Mutations in an antibody Fv against an ASCH domain-containing protein from Rothia nasimurium

The starting antibody covered a mixed surface on the Rothia nasimurium ASCH domain-containing protein: a strand bearing hydrophobic and acidic side chains, a proline-rich loop with an exposed lysine, and helical patches containing tryptophan and arginine. All structures and changes in binding described here were computed, and none was checked by experiment.

Target sequence: MKALLNGQKTATSSLYRHYVESGEDLPGVGQTELVIDSAGQPVCLLETTRVELVEAHDVTDEFVRAEGEGFDSWDEWWRAHRDFWSQGDEGMPVTPKDLVVCQWVKLVAP

Starting Fv: VH: EVQLVESGGGLVQPGGSLRLSCAASGFTISNYAIHWVRKAPGKGLEWVARIIPYNGISRYADSVKGRFTISADTSKNTAYLQMNSLRAEDTAVYYCSRVLSSSDDDLDYWGQGTLVTVSS VL: DIQMTQSPSSLSASVGDRVTITCRASQDIMDDLAWYQEKPGKAPKLLIYSADTLQSGVPSRFSGSRSGTDFTLTISSLQPEDFATYYCQQLYGRPMTFGQGTKVEIK

Predicted starting complex, target first:
Amino acid sequence: MKALLNGQKTATSSLYRHYVESGEDLPGVGQTELVIDSAGQPVCLLETTRVELVEAHDVTDEFVRAEGEGFDSWDEWWRAHRDFWSQGDEGMPVTPKDLVVCQWVKLVAP
Amino acid sequence: EVQLVESGGGLVQPGGSLRLSCAASGFTISNYAIHWVRKAPGKGLEWVARIIPYNGISRYADSVKGRFTISADTSKNTAYLQMNSLRAEDTAVYYCSRVLSSSDDDLDYWGQGTLVTVSS
Amino acid sequence: DIQMTQSPSSLSASVGDRVTITCRASQDIMDDLAWYQEKPGKAPKLLIYSADTLQSGVPSRFSGSRSGTDFTLTISSLQPEDFATYYCQQLYGRPMTFGQGTKVEIK
Repeated sequence: MKALLNGQKTATSSLYRHYVESGEDLPGVGQTELVIDSAGQPVCLLETTRVELVEAHDVTDEFVRAEGEGFDSWDEWWRAHRDFWSQGDEGMPVTPKDLVVCQWVKLVAP
Repeated sequence: EVQLVESGGGLVQPGGSLRLSCAASGFTISNYAIHWVRKAPGKGLEWVARIIPYNGISRYADSVKGRFTISADTSKNTAYLQMNSLRAEDTAVYYCSRVLSSSDDDLDYWGQGTLVTVSS
Repeated sequence: DIQMTQSPSSLSASVGDRVTITCRASQDIMDDLAWYQEKPGKAPKLLIYSADTLQSGVPSRFSGSRSGTDFTLTISSLQPEDFATYYCQQLYGRPMTFGQGTKVEIK
């Protein structure tokens, strides 16, 4: 949250299989999203500026830094995200061949 | 049913060129990674190249960089491997494969392969 | 490139035997290792991913394990249909690389 508002976080990532499971379309360039806090209150409005679909293996250090989560390298990013995604998907392991939706965003409004 | 069918293999002289095709059915290749892997006679598997047609991002093994080009035509649901400056050591069965990682299905899908023989 | 040293290169075993195949990575690759089975005239088939997770539809006699950079594929009770060549593949480094293969012959 704080990293979004101060500009440190300009990208986010998600597993492509989540879109397959839900049947949702990938984010579109120009698409806006409302960010809400844990209490359900509006925090900010984001616009998607770029979308890439890559194997987790191919996520770049540039993207890793843009996520604003304190990682500087793919190794750090992958260790954290593999563990996070595997727990959240009911113990389904995630591999470097899994497809990742890399989404770049800009803050439109607080 | 998901299927991948390779074609375009054959006999070619060293220095020659060949274009392999990987025709997909039962799915649309746009949002998948399509890989080429080869197996030389009497040798093991070697990864060759990969493309994600959604954004055209491709990667190559060092042994083929500058000689091979992977591409895709989403309107034909087909990936290609253009092989130039072929060498005897490129002789192999070439497989294309797709990996899908979803909560419902983690299966690899592979074609049956196409033989490339580079012989003087 | 990350080297995967697979051993043995071949082995002979009887139906019912416990078979163990190993791969050693030249550097830490976490759990990012897959095992494949290749039968003559057929495409490779994924058996194990993430070092120890069994692919759907693969018999439970197959299992994988990791100790540091050493990875093991085990077939607990060898069956006639397990005659094949087995490969490990690391998915961590760029490029992804295979081990040399282990040919399993039934005697």

Numbering is sequential along each chain, and antibody residues are marked heavy or light. Each round was compared with the working design, the best one up to that point.

Round 1. Light Met30Ser reduced predicted binding, and the starting design was kept. In CDR-L1, the methionine had rested against target Trp78, Arg79 and Arg82, whereas serine made only a hydrogen bond to Arg82. That bond probably could not replace a long nonpolar side chain lying across the helix.

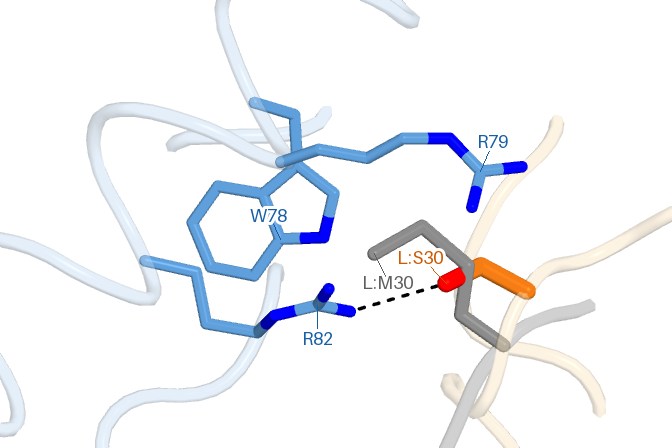
Light Met30Ser beside target Trp78, Arg79 and Arg82, with the old side chain gray, the new one orange and the target blue. Dashes in these pictures mark polar contacts in a single prediction; the text counts only contacts that most of the models share.

Round 2. Heavy Leu100Gly improved predicted binding and entered the working design. Neither residue at this CDR-H3 position touched the target consistently, so the contacts do not explain the gain. Glycine may have let the loop settle more comfortably.

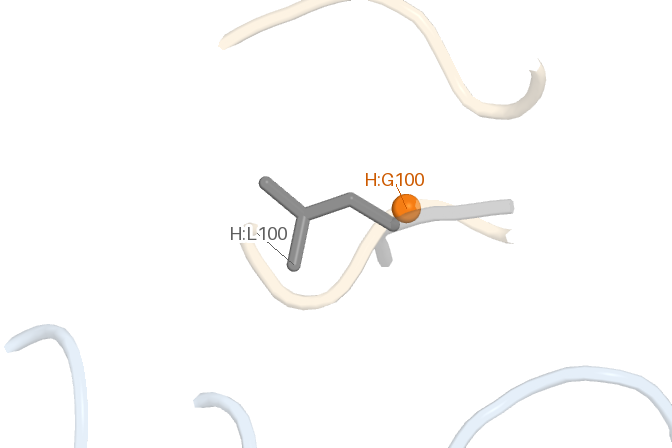
Heavy Leu100Gly, with no target residue near enough to be drawn.

Round 3. Heavy Asn31Asp + light Met30Gly gave lower predicted affinity and was not kept. In CDR-H1, heavy Asn31 had packed against and hydrogen-bonded to target Tyr16, while the aspartate lay against Val20. Light Gly30 gave up all of methionine's helix contacts, and heavy Arg59 lost its salt bridge to target Asp58. The result agreed with round 1, although either mutation could have contributed.

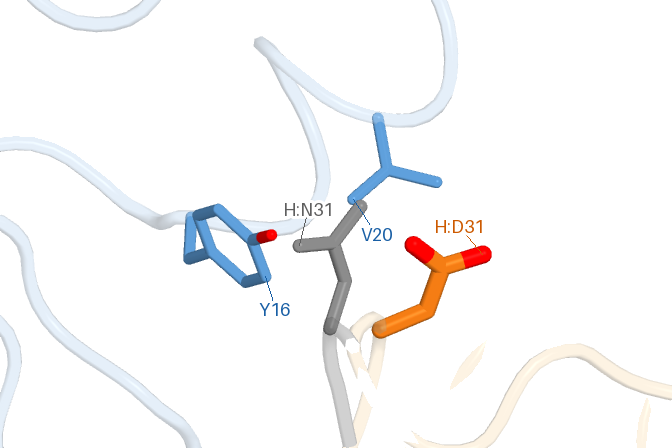
Heavy Asn31Asp near target Tyr16 and Val20, with the old binder laid onto the new pose.

Round 4. Heavy Ser103Gly + light Asp31Glu was expected to hurt binding and was dropped. The longer light Glu31 formed a salt bridge with target Arg82, which aspartate had only grazed in the working design. In CDR-H3, however, glycine lost the serine's hydrogen bond to target Glu21 and most of its contact with Met92. These losses, with poorer light-chain packing on the tryptophan-bearing helix, may have outweighed the new charge pair.

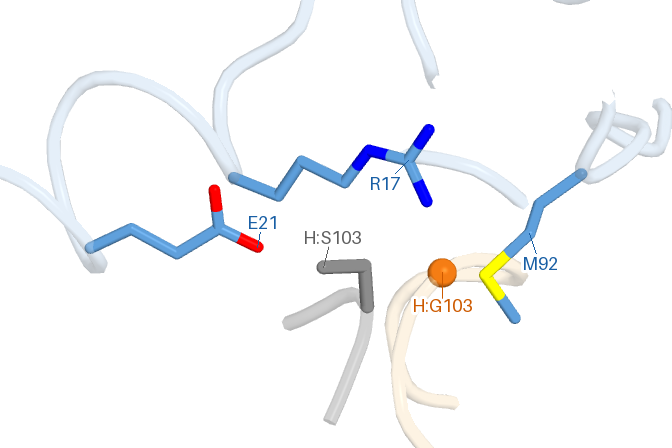
Heavy Ser103Gly with target Arg17, Glu21 and Met92.

Round 5. Heavy Ile52Leu + heavy Ile57Asp + light Asp32Asn + light Gly93Ile was predicted to weaken binding greatly and was discarded. The variant could not be placed reliably on the target. Previously, heavy Ile52 and Ile57 had lain along target Glu52 to Val54, light Asp32 had contacted Trp78 and Pro96, and the light Gly93 backbone had hydrogen-bonded to His57. An aspartate beside Glu52 or a branched residue replacing glycine could be unfavorable, but no mutation was isolated.

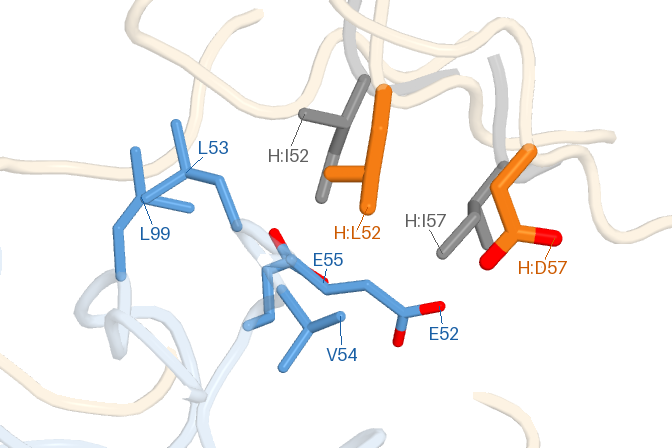
Heavy Ile52Leu + heavy Ile57Asp near target Glu52, Leu53 and Val54, with the variant laid onto the earlier pose.

Round 6. With heavy Ser101Tyr + light Leu91Ala, predicted binding fell sharply, and the working design stood. The modelled complex was too uncertain to assign new contacts. Heavy Ser101 had sat against target Tyr16, and light Leu91, in CDR-L3, against Pro96 and Lys97. Tyrosine may have crowded the first site, or alanine may have left a gap at the second.

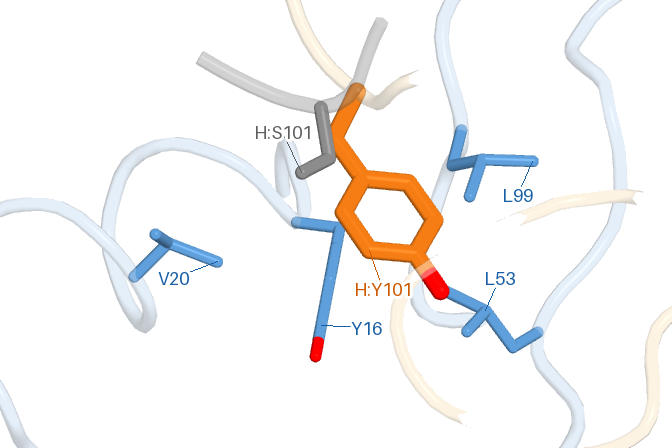
Heavy Ser101Tyr with target Tyr16, Val20, Leu53 and Leu99.

Round 7. Heavy Tyr32Asn + heavy Ala33Val + heavy Arg50Glu + light Leu91Val was expected to be a far weaker binder and was set aside. No dependable binding geometry emerged. Heavy Arg50, in CDR-H2, had formed salt bridges with target Glu55 and Asp58, so reversing its charge plausibly turned attraction into repulsion. The variant also enlarged heavy Ala33 beside Glu55, shortened light Leu91 and removed heavy Tyr32's glancing contact with target Leu99, leaving the cause unresolved.

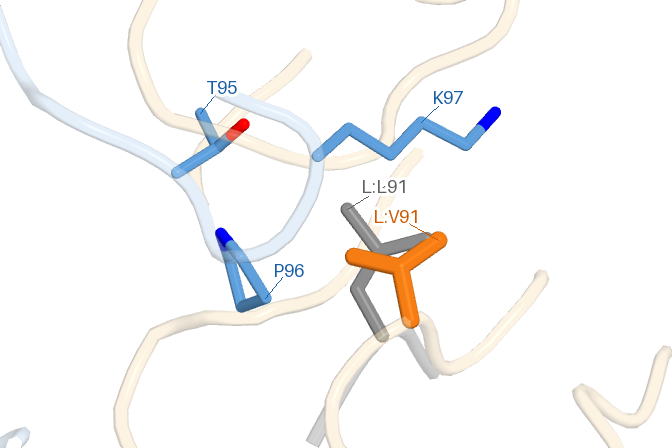
Light Leu91Val near target Thr95, Pro96 and Lys97, with the variant laid onto the earlier pose.

Round 8. Heavy Ser30Thr + light Gln89Glu raised predicted affinity, and both were carried forward. Heavy position 30 had no lasting target contact before or after. In CDR-L3, light Gln89 had only brushed target Lys97 in the working design, while glutamate formed a salt bridge with it. Adding a complementary charge with little change in shape is the likelier explanation, though the mutations were not separated.

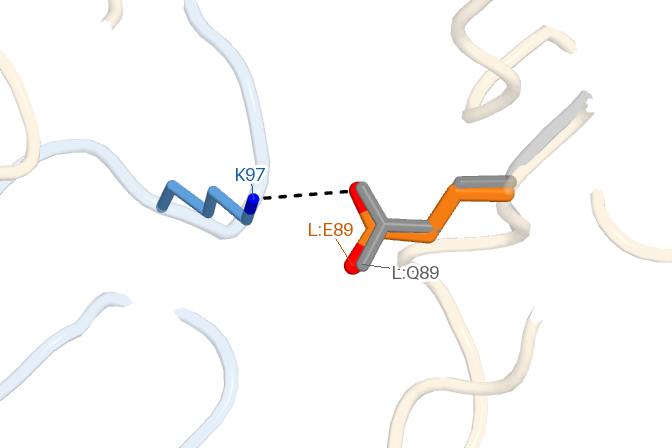
Light Gln89Glu with target Lys97.

Round 9. Heavy Tyr54Trp + heavy Ser102Trp + light Asp31Gln + light Gly93Tyr greatly reduced predicted binding and was not adopted. Its position on the target was uncertain. Heavy Tyr54 had covered target Leu26, Val51 and Leu53, and heavy Ser102 had touched Val20. Light Asp31 had skimmed target Arg82, and light Gly93 had bonded to His57. The larger aromatic side chains may have overfilled these sites, but none can be blamed individually.

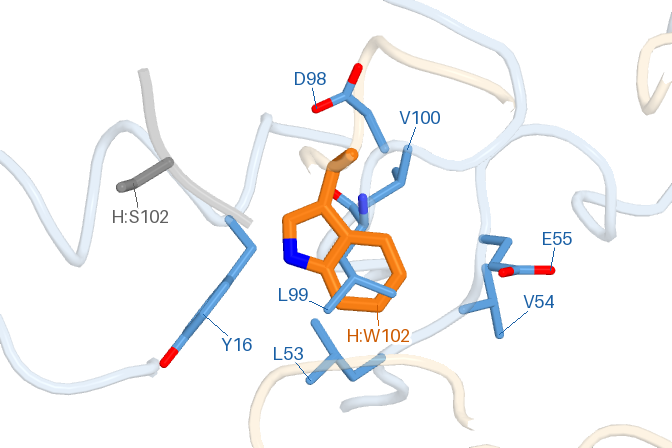
Heavy Ser102Trp near target Tyr16, Leu53, Asp98 and Leu99, with the variant laid onto the earlier pose.

Round 10. Light Arg94Tyr was predicted to weaken binding severely, so arginine stayed. This CDR-L3 residue had hydrogen-bonded to the backbone of target His57 and Val59 and packed against His57 and Trp74. Tyrosine kept the His57 packing and bonded to Glu55, but lost the backbone bonds. Arginine's flexible reach and hydrogen-bond donors appear to suit backbone carbonyls in a way that a rigid phenol cannot match.

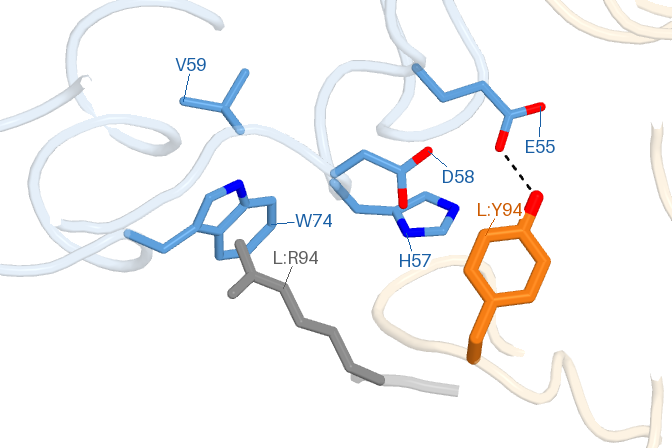
Light Arg94Tyr with target Glu55, His57, Asp58, Val59 and Trp74.

Round 11. Predicted affinity was lower for heavy Ile29Leu + light Gly93Ser, and neither was retained. Heavy position 29 stayed clear of the target. Serine at light position 93 lost the backbone hydrogen bond to target His57, although neighboring light Arg94 gained a salt bridge to Asp58. Glycine may permit a backbone shape that even a small side chain disturbs, but an indirect effect of the heavy mutation remains possible.

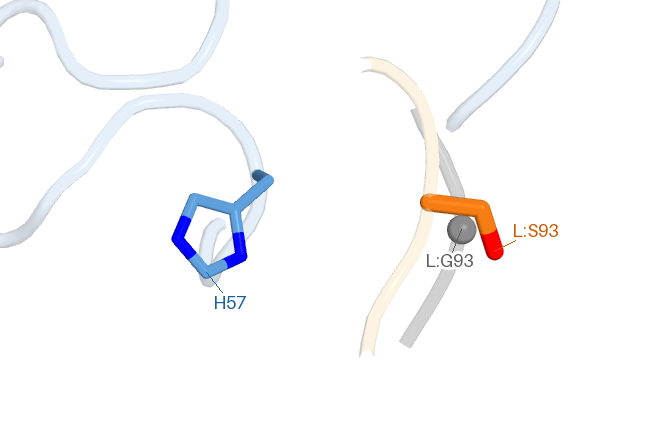
Light Gly93Ser with target His57.

Round 12. Heavy Ile57Asn + heavy Leu107Asn + light Asp32Thr + light Gln55Ala was expected to be a stronger binder and became the working design. Heavy Asn57 exchanged packing on target Glu52 for a hydrogen bond to the Leu53 backbone, a natural role for an amide beside a strand. Light Thr32 kept contact with target Pro96 but lost Trp78. The other mutated positions made no consistent target contact. CDR-H1 contacts also shifted, with the heavy Thr30 backbone bonding to target Tyr16 and heavy Asn31 moving to Val20. The gain cannot be assigned to any one mutation.

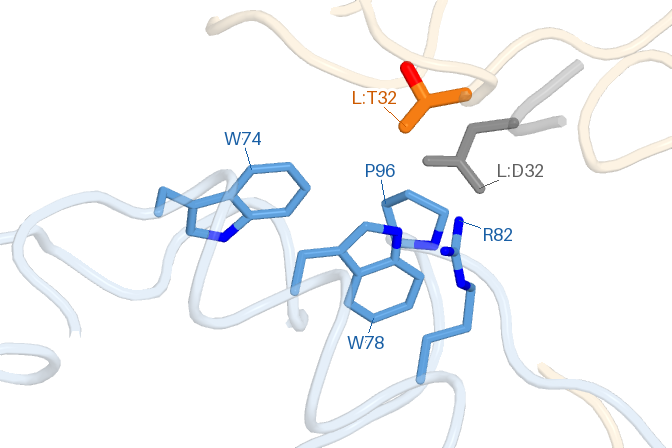
Light Asp32Thr with target Trp74, Trp78, Arg82 and Pro96.

Round 13. Light Met30Tyr + light Arg94Tyr gave much lower predicted affinity and was dropped. Light Met30 had spanned target Trp74, Asp75, Trp78 and Arg79, whereas tyrosine touched only Asp75. Light Tyr94 lost arginine's backbone bonds to target His57, Asp58 and Val59 and its salt bridge to Asp58. Since Arg94Tyr alone had been costly in round 10, the effect of Met30Tyr remained unclear.

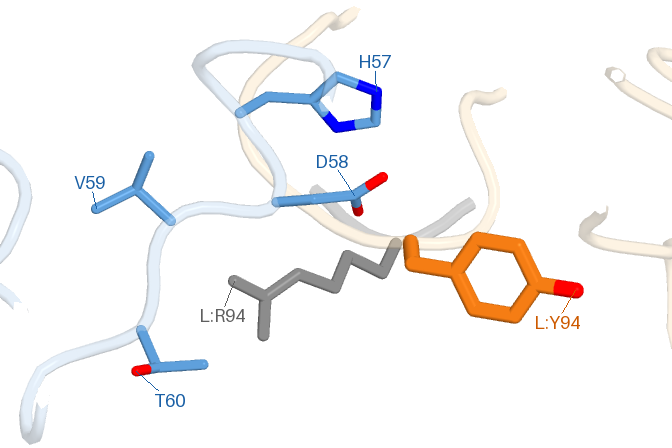
Light Arg94Tyr with target His57, Asp58, Val59 and Thr60.

Round 14. Light Glu89Arg was expected to hurt binding substantially, and glutamate was retained. The salt bridge to target Lys97 disappeared, and arginine found no stable partner. A bulkier, positive side chain facing a lysine was probably unfavorable in both size and charge, supporting the interpretation of round 8.

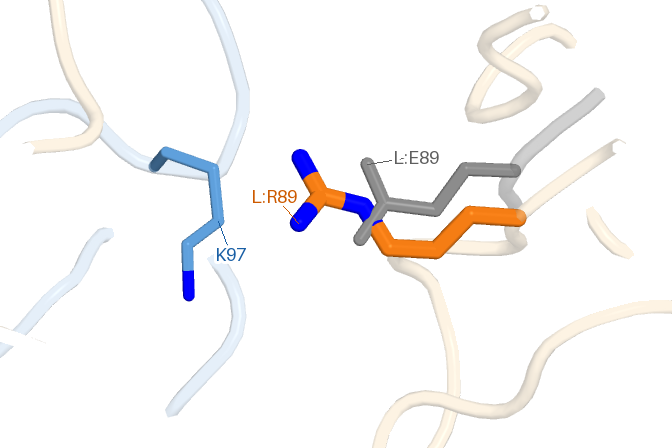
Light Glu89Arg with target Lys97.

Round 15. Heavy Asp105Leu + light Arg94Tyr reduced predicted binding and left the working design in place. In CDR-H3, heavy Asp105 had just reached target Met92, and leucine made no regular contact. Heavy Ser101 lost its hydrogen bonds to target Arg17 and Asp98. Light Tyr94 packed against target His57 but again lacked arginine's polar bonds. The decline was milder than in rounds 10 and 13, for reasons the contacts do not reveal.

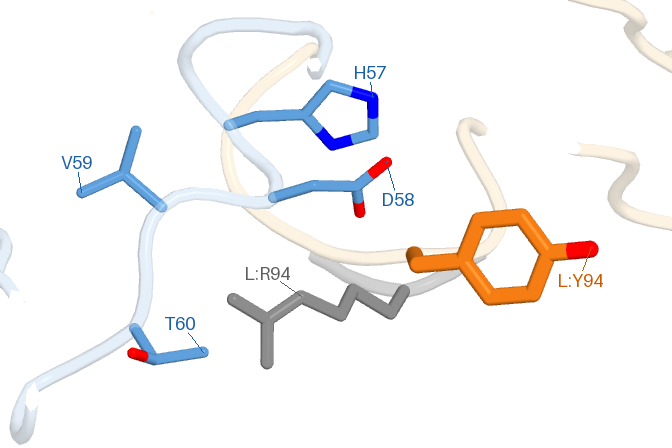
Light Arg94Tyr beside target His57, Asp58, Val59 and Thr60.

Round 16. Light Met96Leu left predicted binding essentially unchanged, and methionine was kept. Both residues packed against target His57 and Lys97, suggesting that this CDR-L3 site accepts either nonpolar side chain. Light Arg94 lost its bond to the target Val59 backbone without an evident penalty.

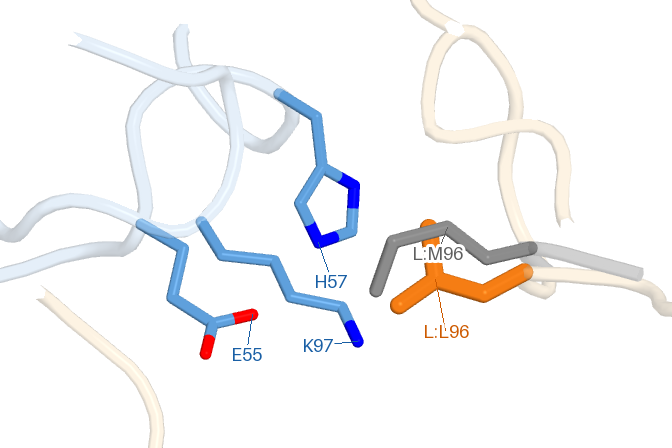
Light Met96Leu with target Glu55, His57 and Lys97.

The best design overall came from round 12. It carried heavy Ser30Thr + Ile57Asn + Leu100Gly + Leu107Asn and light Asp32Thr + Gln55Ala + Gln89Glu. Its interface was modelled with confidence, and its predicted binding was far better than that of the start.

Final Fv: VH: EVQLVESGGGLVQPGGSLRLSCAASGFTITNYAIHWVRKAPGKGLEWVARIIPYNGNSRYADSVKGRFTISADTSKNTAYLQMNSLRAEDTAVYYCSRVGSSSDDDNDYWGQGTLVTVSS VL: DIQMTQSPSSLSASVGDRVTITCRASQDIMDTLAWYQEKPGKAPKLLIYSADTLASGVPSRFSGSRSGTDFTLTISSLQPEDFATYYCEQLYGRPMTFGQGTKVEIK

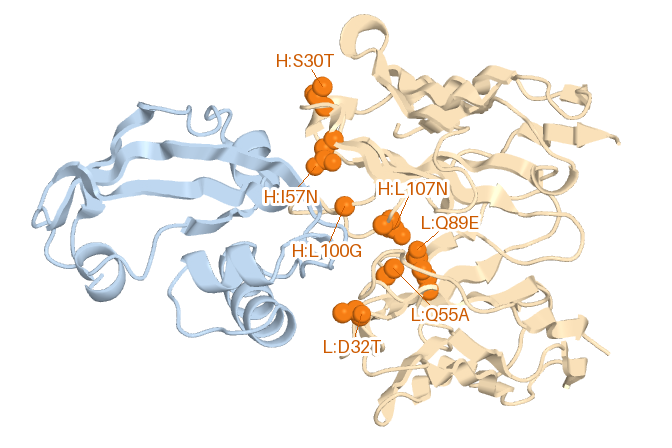
The final complex, with the target pale blue, the binder pale orange and side chains that differ from the start as orange spheres.

The predictions favor a binder that matches this target's charges and reaches its exposed backbone. The clearest preferences were an acid at light 89 facing target Lys97, arginine at light 94 against target His57 to Val59, and methionine at light 30 across the Trp78 helix. Less directly, they favor arginine at heavy 50 opposite target Glu55 and Asp58, and nonpolar packing by light 91 and 96 around Lys97. The final model also used heavy Ile52 and Tyr54 to cover target Leu53, heavy Asn57 to bond to its backbone, and heavy Ser101 and Ser103 as small polar partners for Arg17, Asp98 and Glu21. Glycine was favored at heavy 100 and probably at light 93. The predictions argue against a positive charge facing Lys97, tyrosine at light 94, a short side chain at light 30, and adding several bulky residues to the contact loops at once.